Nanobody variants against an EssD-like domain protein

The target is the type VII secretion system protein EssD-like domain-containing protein from Myroides.

Target sequence: MGIFDIFKRKPPAVEPTDTCDYTQICSHKEAERHFNKGHLDKLHLIGLAFGGDDSPFNILYVSPEAALQKREIDNYIVDLLQQGSKVQYKAFPEYKGNSFIPSKVIIEVDDDQTFTKEIEIW

Starting nanobody, numbered sequentially like the target: QVQLVESGGGLVQAGGSLRLSCAASGFTDSILSMAWFRRAPGKEREFVAAIFWSSGFTFYTDSVKGRFTISRDHAKNTVSLQMNSLRPEDTAVYYCATLPKGPLGYYWGQGTRVTVSA

The two are predicted to dock like this:
């Protein structure tokens, strides 16, 4: 399955299948509690695989599905870099209300093909 | 060219306060987050505090919670670290770091020295 299949596939309907209510997670401590329970995962804005730091200013707490999508994009970026491609990369969150959990993360990759992926959390 | 200019370091007695500032220039409005790190003599650099630029969410290492406050000034593209109740173990060179939306990489300041005497 190639990266285009990832970008083209319809994400699953975002319905909470667990007990995690993102509107109630309004602090790092609350997010960390849910991370420890497996309800959240870490998303690295600059992926660890291409030079990202495992420090809080590079980390968002997101749904496990969103973290998986981001790691798949990180792998694609690594493949581009290994091919010698010049890659322009941006990643940034958007938030709802006072939640500590972003509602989406926007990834922009500019190589031979320019594309934008919006990773929806909630 | 992105530049980070730190200021506010110095010598202070234990129990005292200092305020560090870091001004970022040479970029547009593309900052995602800014952070303070520190390096004590003979130790590796460690995370101190961070703030996400748009949301205002903050993070602190456990040893500074309740004593240090990170803040941002959008108009000046400045992050500050208010350090209260300083202890000798806070003695270090403090570095400002920024994570922009792009391009890839982090930007670091030159560091400002903080010395806390007993």
């Amino acid at each position: 399955m190639g990266i285009f299949d990832i970008f083209k596939r319809k994400p699953p309907a975002v319905e909470p299948t667990d007990t995690c209510d993102y509107t109630q997670i309004c602090s790092h401590k609350e997010a960390e509690r849910h991370f420890n329970k497996g309800h959240l995962d870490k998303l690295h804005l600059i992926g660890l695989a291409f030079g990202g730091d495992d420090s809080p200013f590079n980390i968002l707490y997101v749904s496990p599905e969103a973290a998986l999508q981001k790691r798949e994009i990180d792998n694609y970026i690594v493949d581009l870099l290994q091919q010698g491609s010049k890659v322009q990369y941006k990643a940034f969150p958007e938030y709802k209300g006072n939640s500590f959990i972003p509602s989406k993360v926007i990834i922009e990759v500019d190589d031979d093909q320019t594309f934008t992926k919006e990773i929806e959390i909630w | 060219q992105v530049q980070l200019v730190e200021s506010g370091g110095g010598l202070v007695q234990a129990g005292g306060s200092l305020r560090l500032s870091c001004a970022a220039s040479g970029f547009t409005d593309s900052i995602l987050s800014m952070a303070w790190f520190r390096r004590a003599p003979g130790k590796e650099r460690e995370f101190v505090a961070a703030i996400f630029w748009s949301s205002g969410f903050t993070f602190y290492t456990d040893s500074v919670k309740g004593r240090f406050t990170i803040s941002r000034d959008h108009a000046k593209n400045t992050v500050s670290l208010q350090m209260n109740s300083l202890r000798p173990e806070d003695t270090a060179v403090y570095y400002c770091a920024t994570l922009p939306k792009g391009p890839l990489g982090y930007y670091w300041g030159q560091g400002t020295r903080v010395t806390v005497s007993a």

All structures and outcomes here are computed predictions, not measurements, and real binding may differ.

Round 1 combines L99I and P103E in the binder's CDR3, and the variant ranks far better than the start. Ile99 keeps leucine's contacts with target Ile46, Phe57 and Asn58 but leaves Leu45. Where Pro103 only grazes target Tyr89, Glu103 forms a backbone-to-backbone hydrogen bond with it, as does binder Gly102. Binder Leu104 gains target Ile77, and binder Leu32 shifts from target Phe92 to Ala91. Removing proline may free the loop to pair with the target strand, although neither swap can be credited alone. This variant becomes the reference, the best design so far and the basis for further swaps.

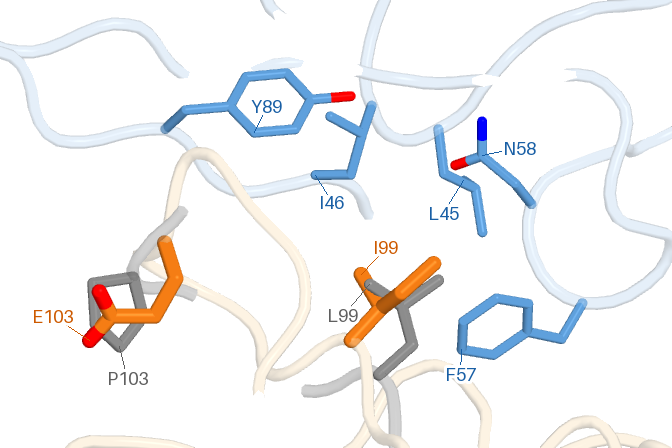
L99I and P103E near target Ile46, Phe57, Asn58 and Tyr89, with old side chains gray, new ones orange and target residues blue. Dashes in these pictures mark polar contacts in a single prediction; only those that persist from model to model count as bonds in the text.

Round 2 makes the CDR2 swap F52W, which ranks far worse than the reference. Binder Phe52 rests against target Phe57 and Leu60, whereas the tryptophan variant cannot be placed reliably on the target. The larger ring may be hard to accommodate, and phenylalanine stays.

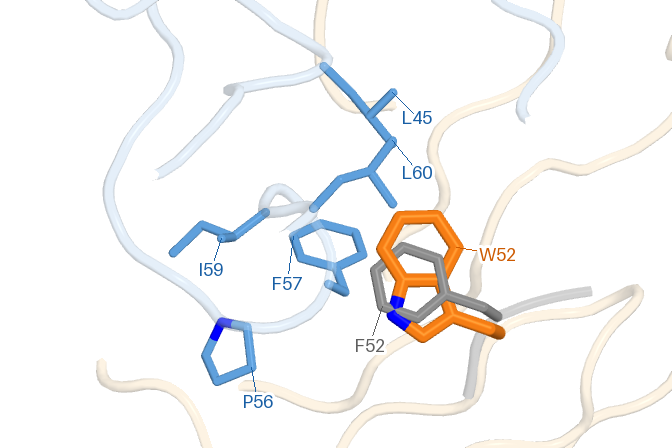
F52W beside target Pro56, Phe57, Ile59 and Leu60.

With F52Q and F59H together in CDR2, round 3 ranks worse. Gln52 merely brushes target Phe57, Leu60 and their neighbours, giving up the packing of the aromatic ring. His59 keeps phenylalanine's contacts with target His28 and Pro56 but loses Phe100. This pair alone cannot show which loss matters, and it is set aside.

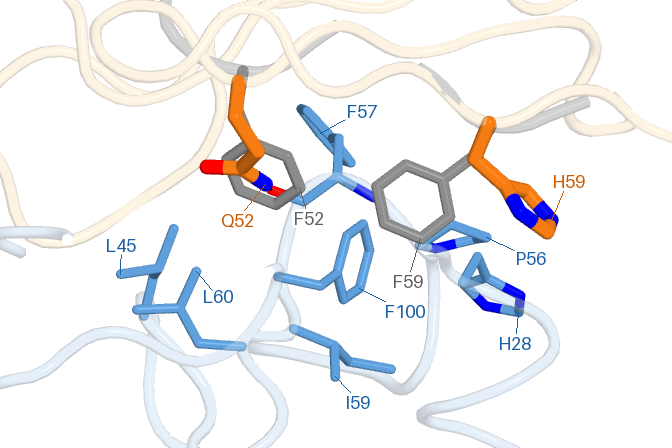
F52Q and F59H with target His28, Pro56, Phe57, Leu60 and Phe100.

Round 4 takes F59H alone, and the modelled interface improves. Histidine again gives up target Phe100 and lies against His28 and Pro56, but now it also hydrogen-bonds to His28. A compact ring with polar nitrogens seems to suit this partly polar spot. The comparison points to F52Q as the liability in round 3, and F59H joins the reference.

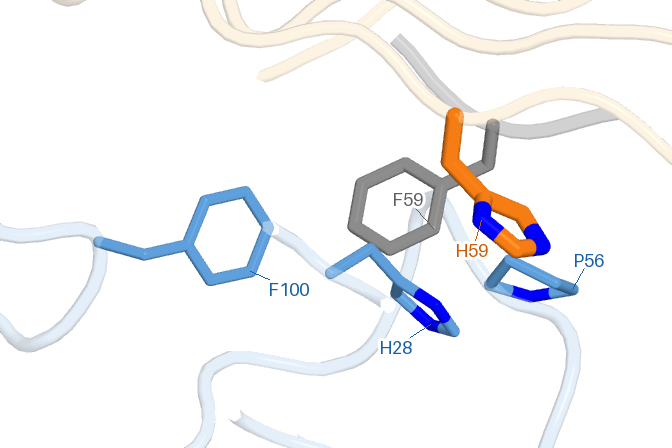
F59H next to target His28, Pro56 and Phe100.

In round 5, S55V in CDR2 and E103L in CDR3 make the modelled interface deteriorate sharply. Val55 sits against target Tyr95, as serine does. In the current reference Glu103 only skims target Ile46 and Tyr89, and Leu103 likewise skims Tyr89. Both swaps replace polar groups with hydrocarbon, but the contacts do not explain so large a decline. Neither is kept.

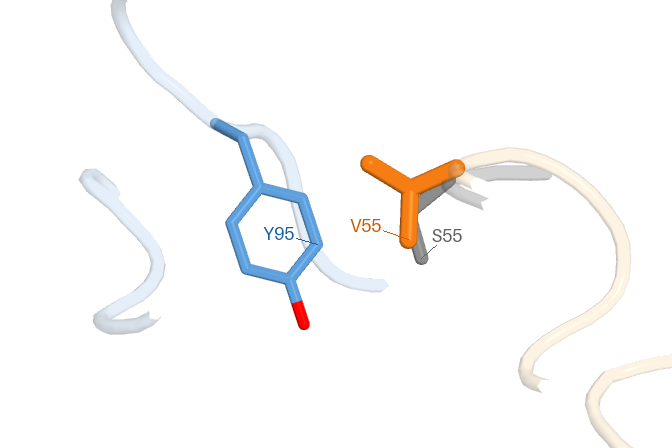
S55V beside target Tyr95.

F52L, in round 6, ranks worse than the reference. Leucine still meets target Leu60 but loses the contact that phenylalanine makes with target Phe57. Taken with the glutamine result, this suggests that the site favors a flat ring and that hydrophobicity alone is insufficient.

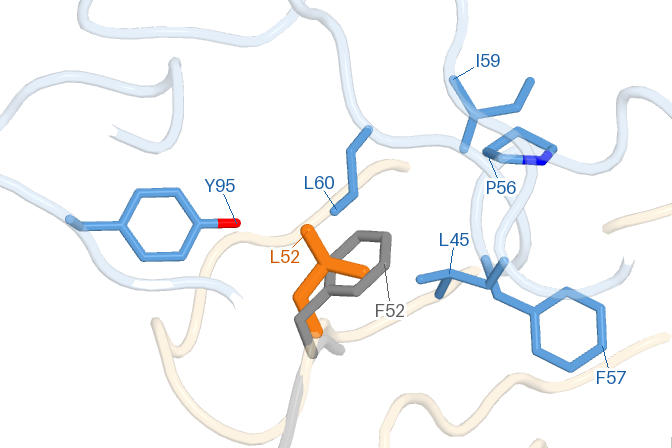
F52L among target Leu45, Pro56, Phe57, Ile59 and Leu60.

Round 7 pairs S55D in CDR2 with Y106R in CDR3 and ranks far worse. In the reference, Ser55 touches target Tyr95, while Tyr106 nestles against target Ile46, Gly52, Asp53, Phe57 and Asn58 and hydrogen-bonds to Asp53 and Asn58. The variant has no dependable pose. Flexible, charged arginine may be a poor substitute for that ring even near an aspartate, but the new charge at binder position 55 could also contribute.

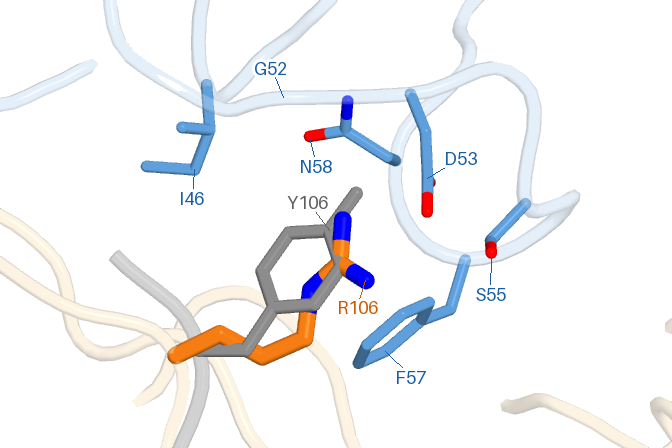
Y106R, laid onto the earlier design's pose, near target Ile46, Asp53, Phe57 and Asn58.

The swap in round 8 is S33R, in CDR1, and the modelled interface deteriorates greatly. Binder Ser33 lies against target Phe57 and hydrogen-bonds to its backbone. With arginine, the prediction settles on no convincing arrangement. A long, charged side chain probably cannot fit where a small hydroxyl approaches the target's main chain.

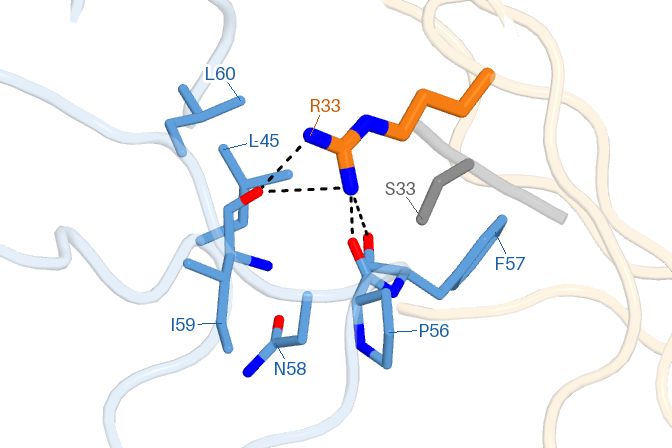
S33R with target Pro56, Phe57, Asn58 and Ile59.

Round 9 introduces F52H, which ranks about level with the reference. Histidine retains the packing against target Phe57, loses Leu60, and adds hydrogen bonds to the backbone of target Pro56 and Ile59. These bonds may offset the lost hydrophobic contact, while the side chain remains a flat ring of modest size. The reference keeps Phe52.

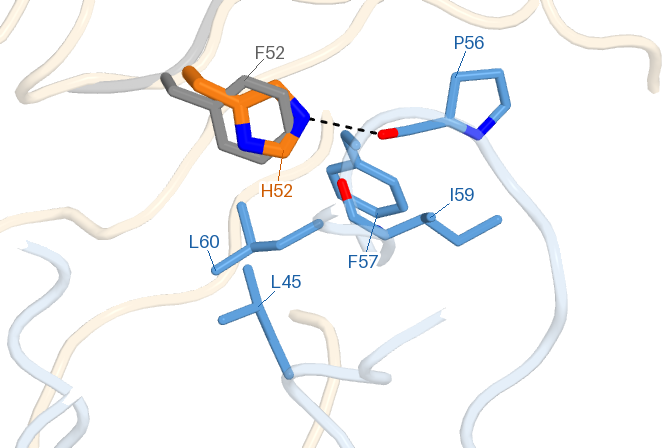
F52H alongside target Pro56, Phe57, Ile59 and Leu60.

F52W and E103W come together in round 10, and the result ranks far worse. This time Trp52 has a modelled position: it touches target His28, Pro56, Phe57 and Phe100 and hydrogen-bonds to the Ile59 backbone, but abandons Leu60. Trp103 makes a backbone hydrogen bond with target Tyr89, which Glu103 only skims, while binder Phe57 loses target Tyr95. Added contacts evidently need not mean a better fit. Given round 2, Trp52 may be enough to account for the decline, and the effect of Trp103 remains unknown.

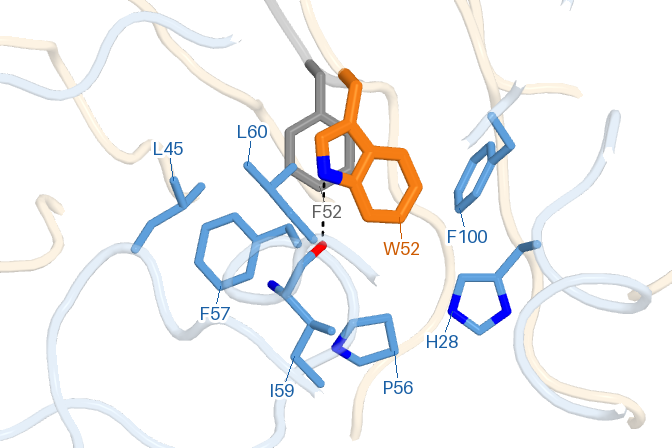
F52W amid target His28, Pro56, Phe57, Ile59 and Phe100.

In round 11, S33Q in CDR1 accompanies K101E in CDR3, and the modelled interface deteriorates severely. Gln33 still touches target Phe57 but lacks serine's hydrogen bond to its backbone, and binder Phe52 loses contact with the same residue. Glu101 lies against target Phe92 as lysine does, with the opposite charge. Disturbance around target Phe57 is a plausible cause, though the charge reversal cannot be excluded.

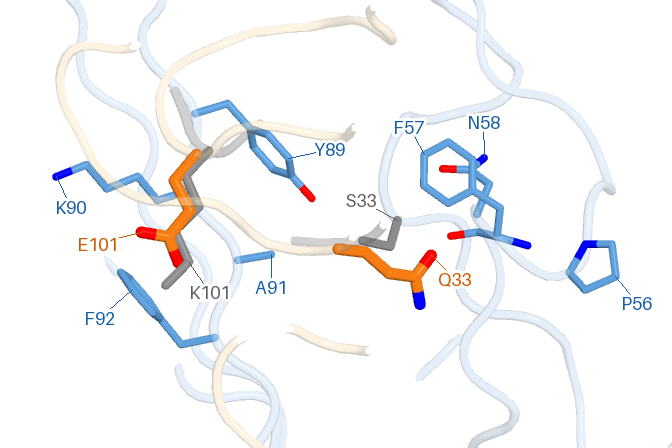
S33Q and K101E near target Phe57, Lys90, Ala91 and Phe92.

Round 12, with S33M and Y106E, ranks far worse than the reference. No trustworthy pose emerges, so the new contacts are unknown. Methionine lacks the hydroxyl that serine brings to target Phe57, and glutamate replaces tyrosine's ring with a negative charge that could repel target Asp53. Either swap might be responsible.

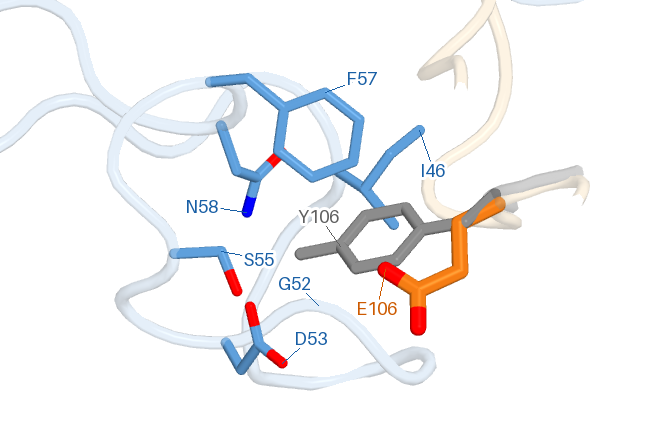
Y106E, overlaid on the earlier design's pose, with target Gly52, Asp53, Phe57 and Asn58.

The CDR3 swaps I99Y and G105Y make up round 13, in which the modelled interface deteriorates steeply. Binder Ile99 fits against target Ile46, Phe57 and Asn58, and binder Gly105 just reaches target Ile46. With both tyrosines present, the binder's placement is uncertain. Crowding seems likely, but this pair cannot locate it.

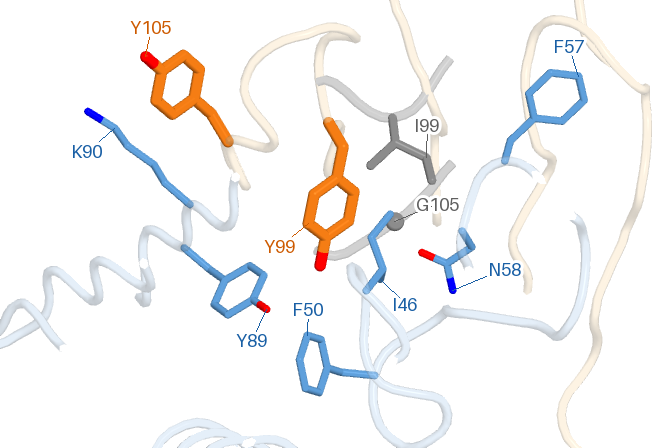
I99Y and G105Y among target Ile46, Phe50, Phe57, Asn58 and Tyr89.

Round 14 tries H59W in CDR2, which ranks worse. Tryptophan preserves histidine's hydrogen bond to target His28 and its packing with His28 and Pro56, and it also reaches target Tyr61. Elsewhere, binder Leu104 loses target Ile77. The bulkier ring may shift the binder at the expense of CDR3, and His59 is retained.

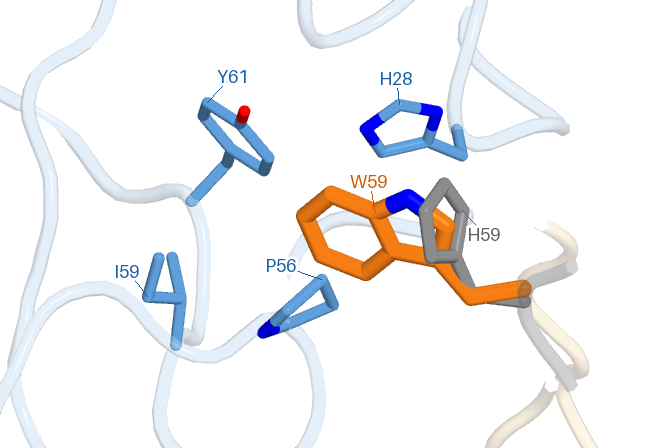
H59W beside target His28, Pro56 and Tyr61.

When round 15 makes the swap F57S in the binder's CDR2, the modelled interface deteriorates. Binder Phe57 spans target Tyr95 and Phe100, whereas serine touches only Phe100. A small polar group presumably cannot cover these aromatic loop residues as a ring does.

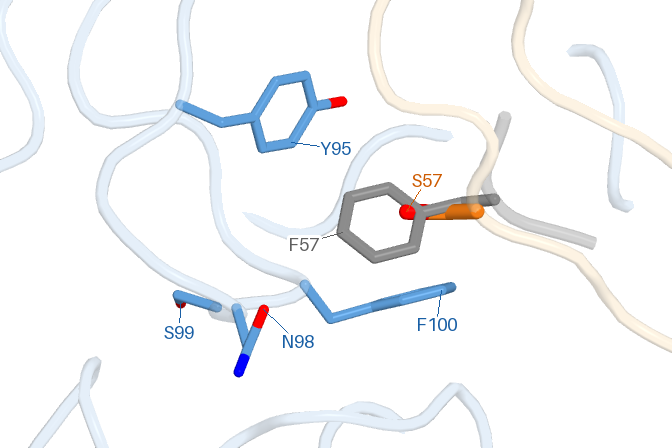
Binder F57S with target Tyr95, Asn98, Ser99 and Phe100.

Y106W, alone in round 16, ranks far worse. Tyrosine's packing and its hydrogen bonds to target Asp53 and Asn58 give way to a complex that cannot be modelled with confidence. Aromatic character is apparently insufficient. The site seems to need tyrosine's size and hydroxyl, a reading that also fits the arginine and glutamate variants.

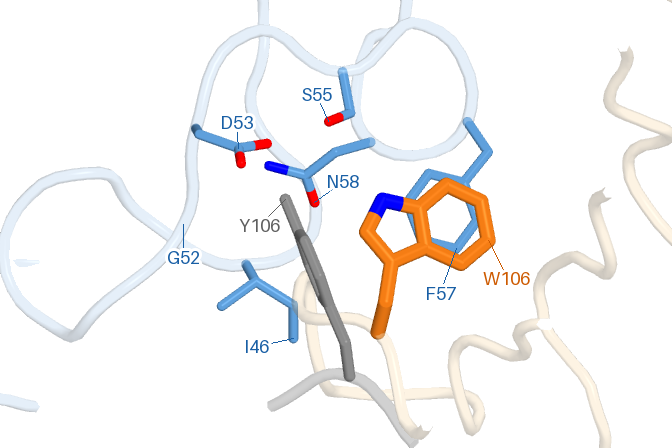
Y106W, placed on the earlier design's pose, near target Ile46, Asp53, Phe57 and Asn58.

Round 17 tests I99Y by itself, and it ranks far worse than the reference. Isoleucine sits against target Ile46, Phe57 and Asn58, while tyrosine again leaves the pose unresolved. This swap could thus account for round 13 without G105Y. Since both leucine and isoleucine pack here, the space probably suits a compact aliphatic side chain.

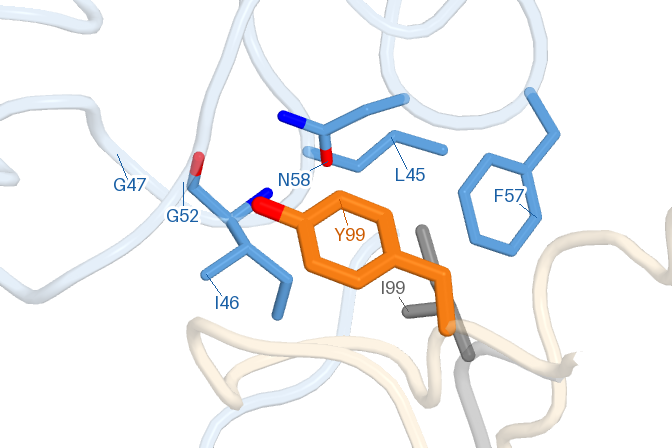
I99Y, superposed on the earlier design's pose, with target Leu45, Ile46, Phe57 and Asn58.

The best design overall is the reference from round 4. It carries F59H, L99I and P103E, ranks far better than the start, and has a confidently predicted interface.

Final sequence: QVQLVESGGGLVQAGGSLRLSCAASGFTDSILSMAWFRRAPGKEREFVAAIFWSSGFTHYTDSVKGRFTISRDHAKNTVSLQMNSLRPEDTAVYYCATIPKGELGYYWGQGTRVTVSA

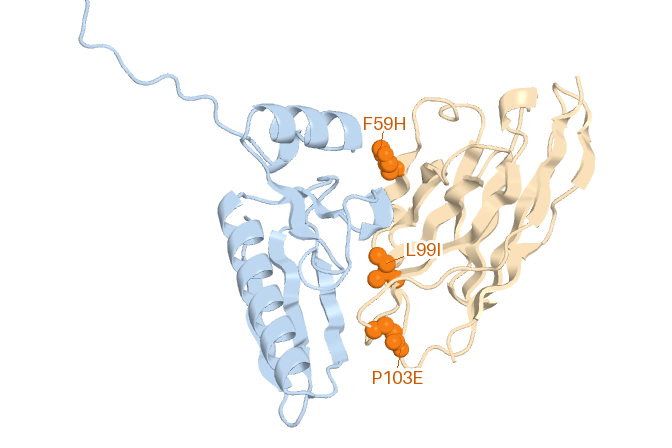
The whole final complex, with the target pale blue, the binder pale orange and the side chains that differ from the start as orange spheres.

The predictions favor a binder that closely surrounds target Phe57, here with binder Ser33, Ala35, Phe37, Ala50, Phe52, Ala97, Ile99 and Tyr106. Among the variants tried, they prefer a small hydrogen-bonding serine at 33, phenylalanine or histidine at 52, a compact aliphatic residue at 99, and tyrosine at 106 to engage target Asp53 and Asn58. Beside this core, they favor histidine at binder position 59, facing target His28, and an aromatic ring at binder position 57 across target Tyr95 and Phe100.

CDR3 also holds an adjoining patch in the model. Binder Gly102 pairs with the backbone of target Tyr89, and binder Leu104 lies among target Phe50, Ile77, Leu81, Val87 and Tyr89. Binder Asp29 adds a salt bridge to target Lys90, although none of these binder positions is varied directly.

The predictions disfavor tryptophan at binder positions 52, 59 and 106, tyrosine at 99, long side chains at 33, and loss of the ring at 52 or 57. Swaps at 55, 101, 103 and 105 appear only in pairs, so their separate effects remain open. Overall, the predictions reward side chains matched in size and hydrogen bonding to their sites over added bulk.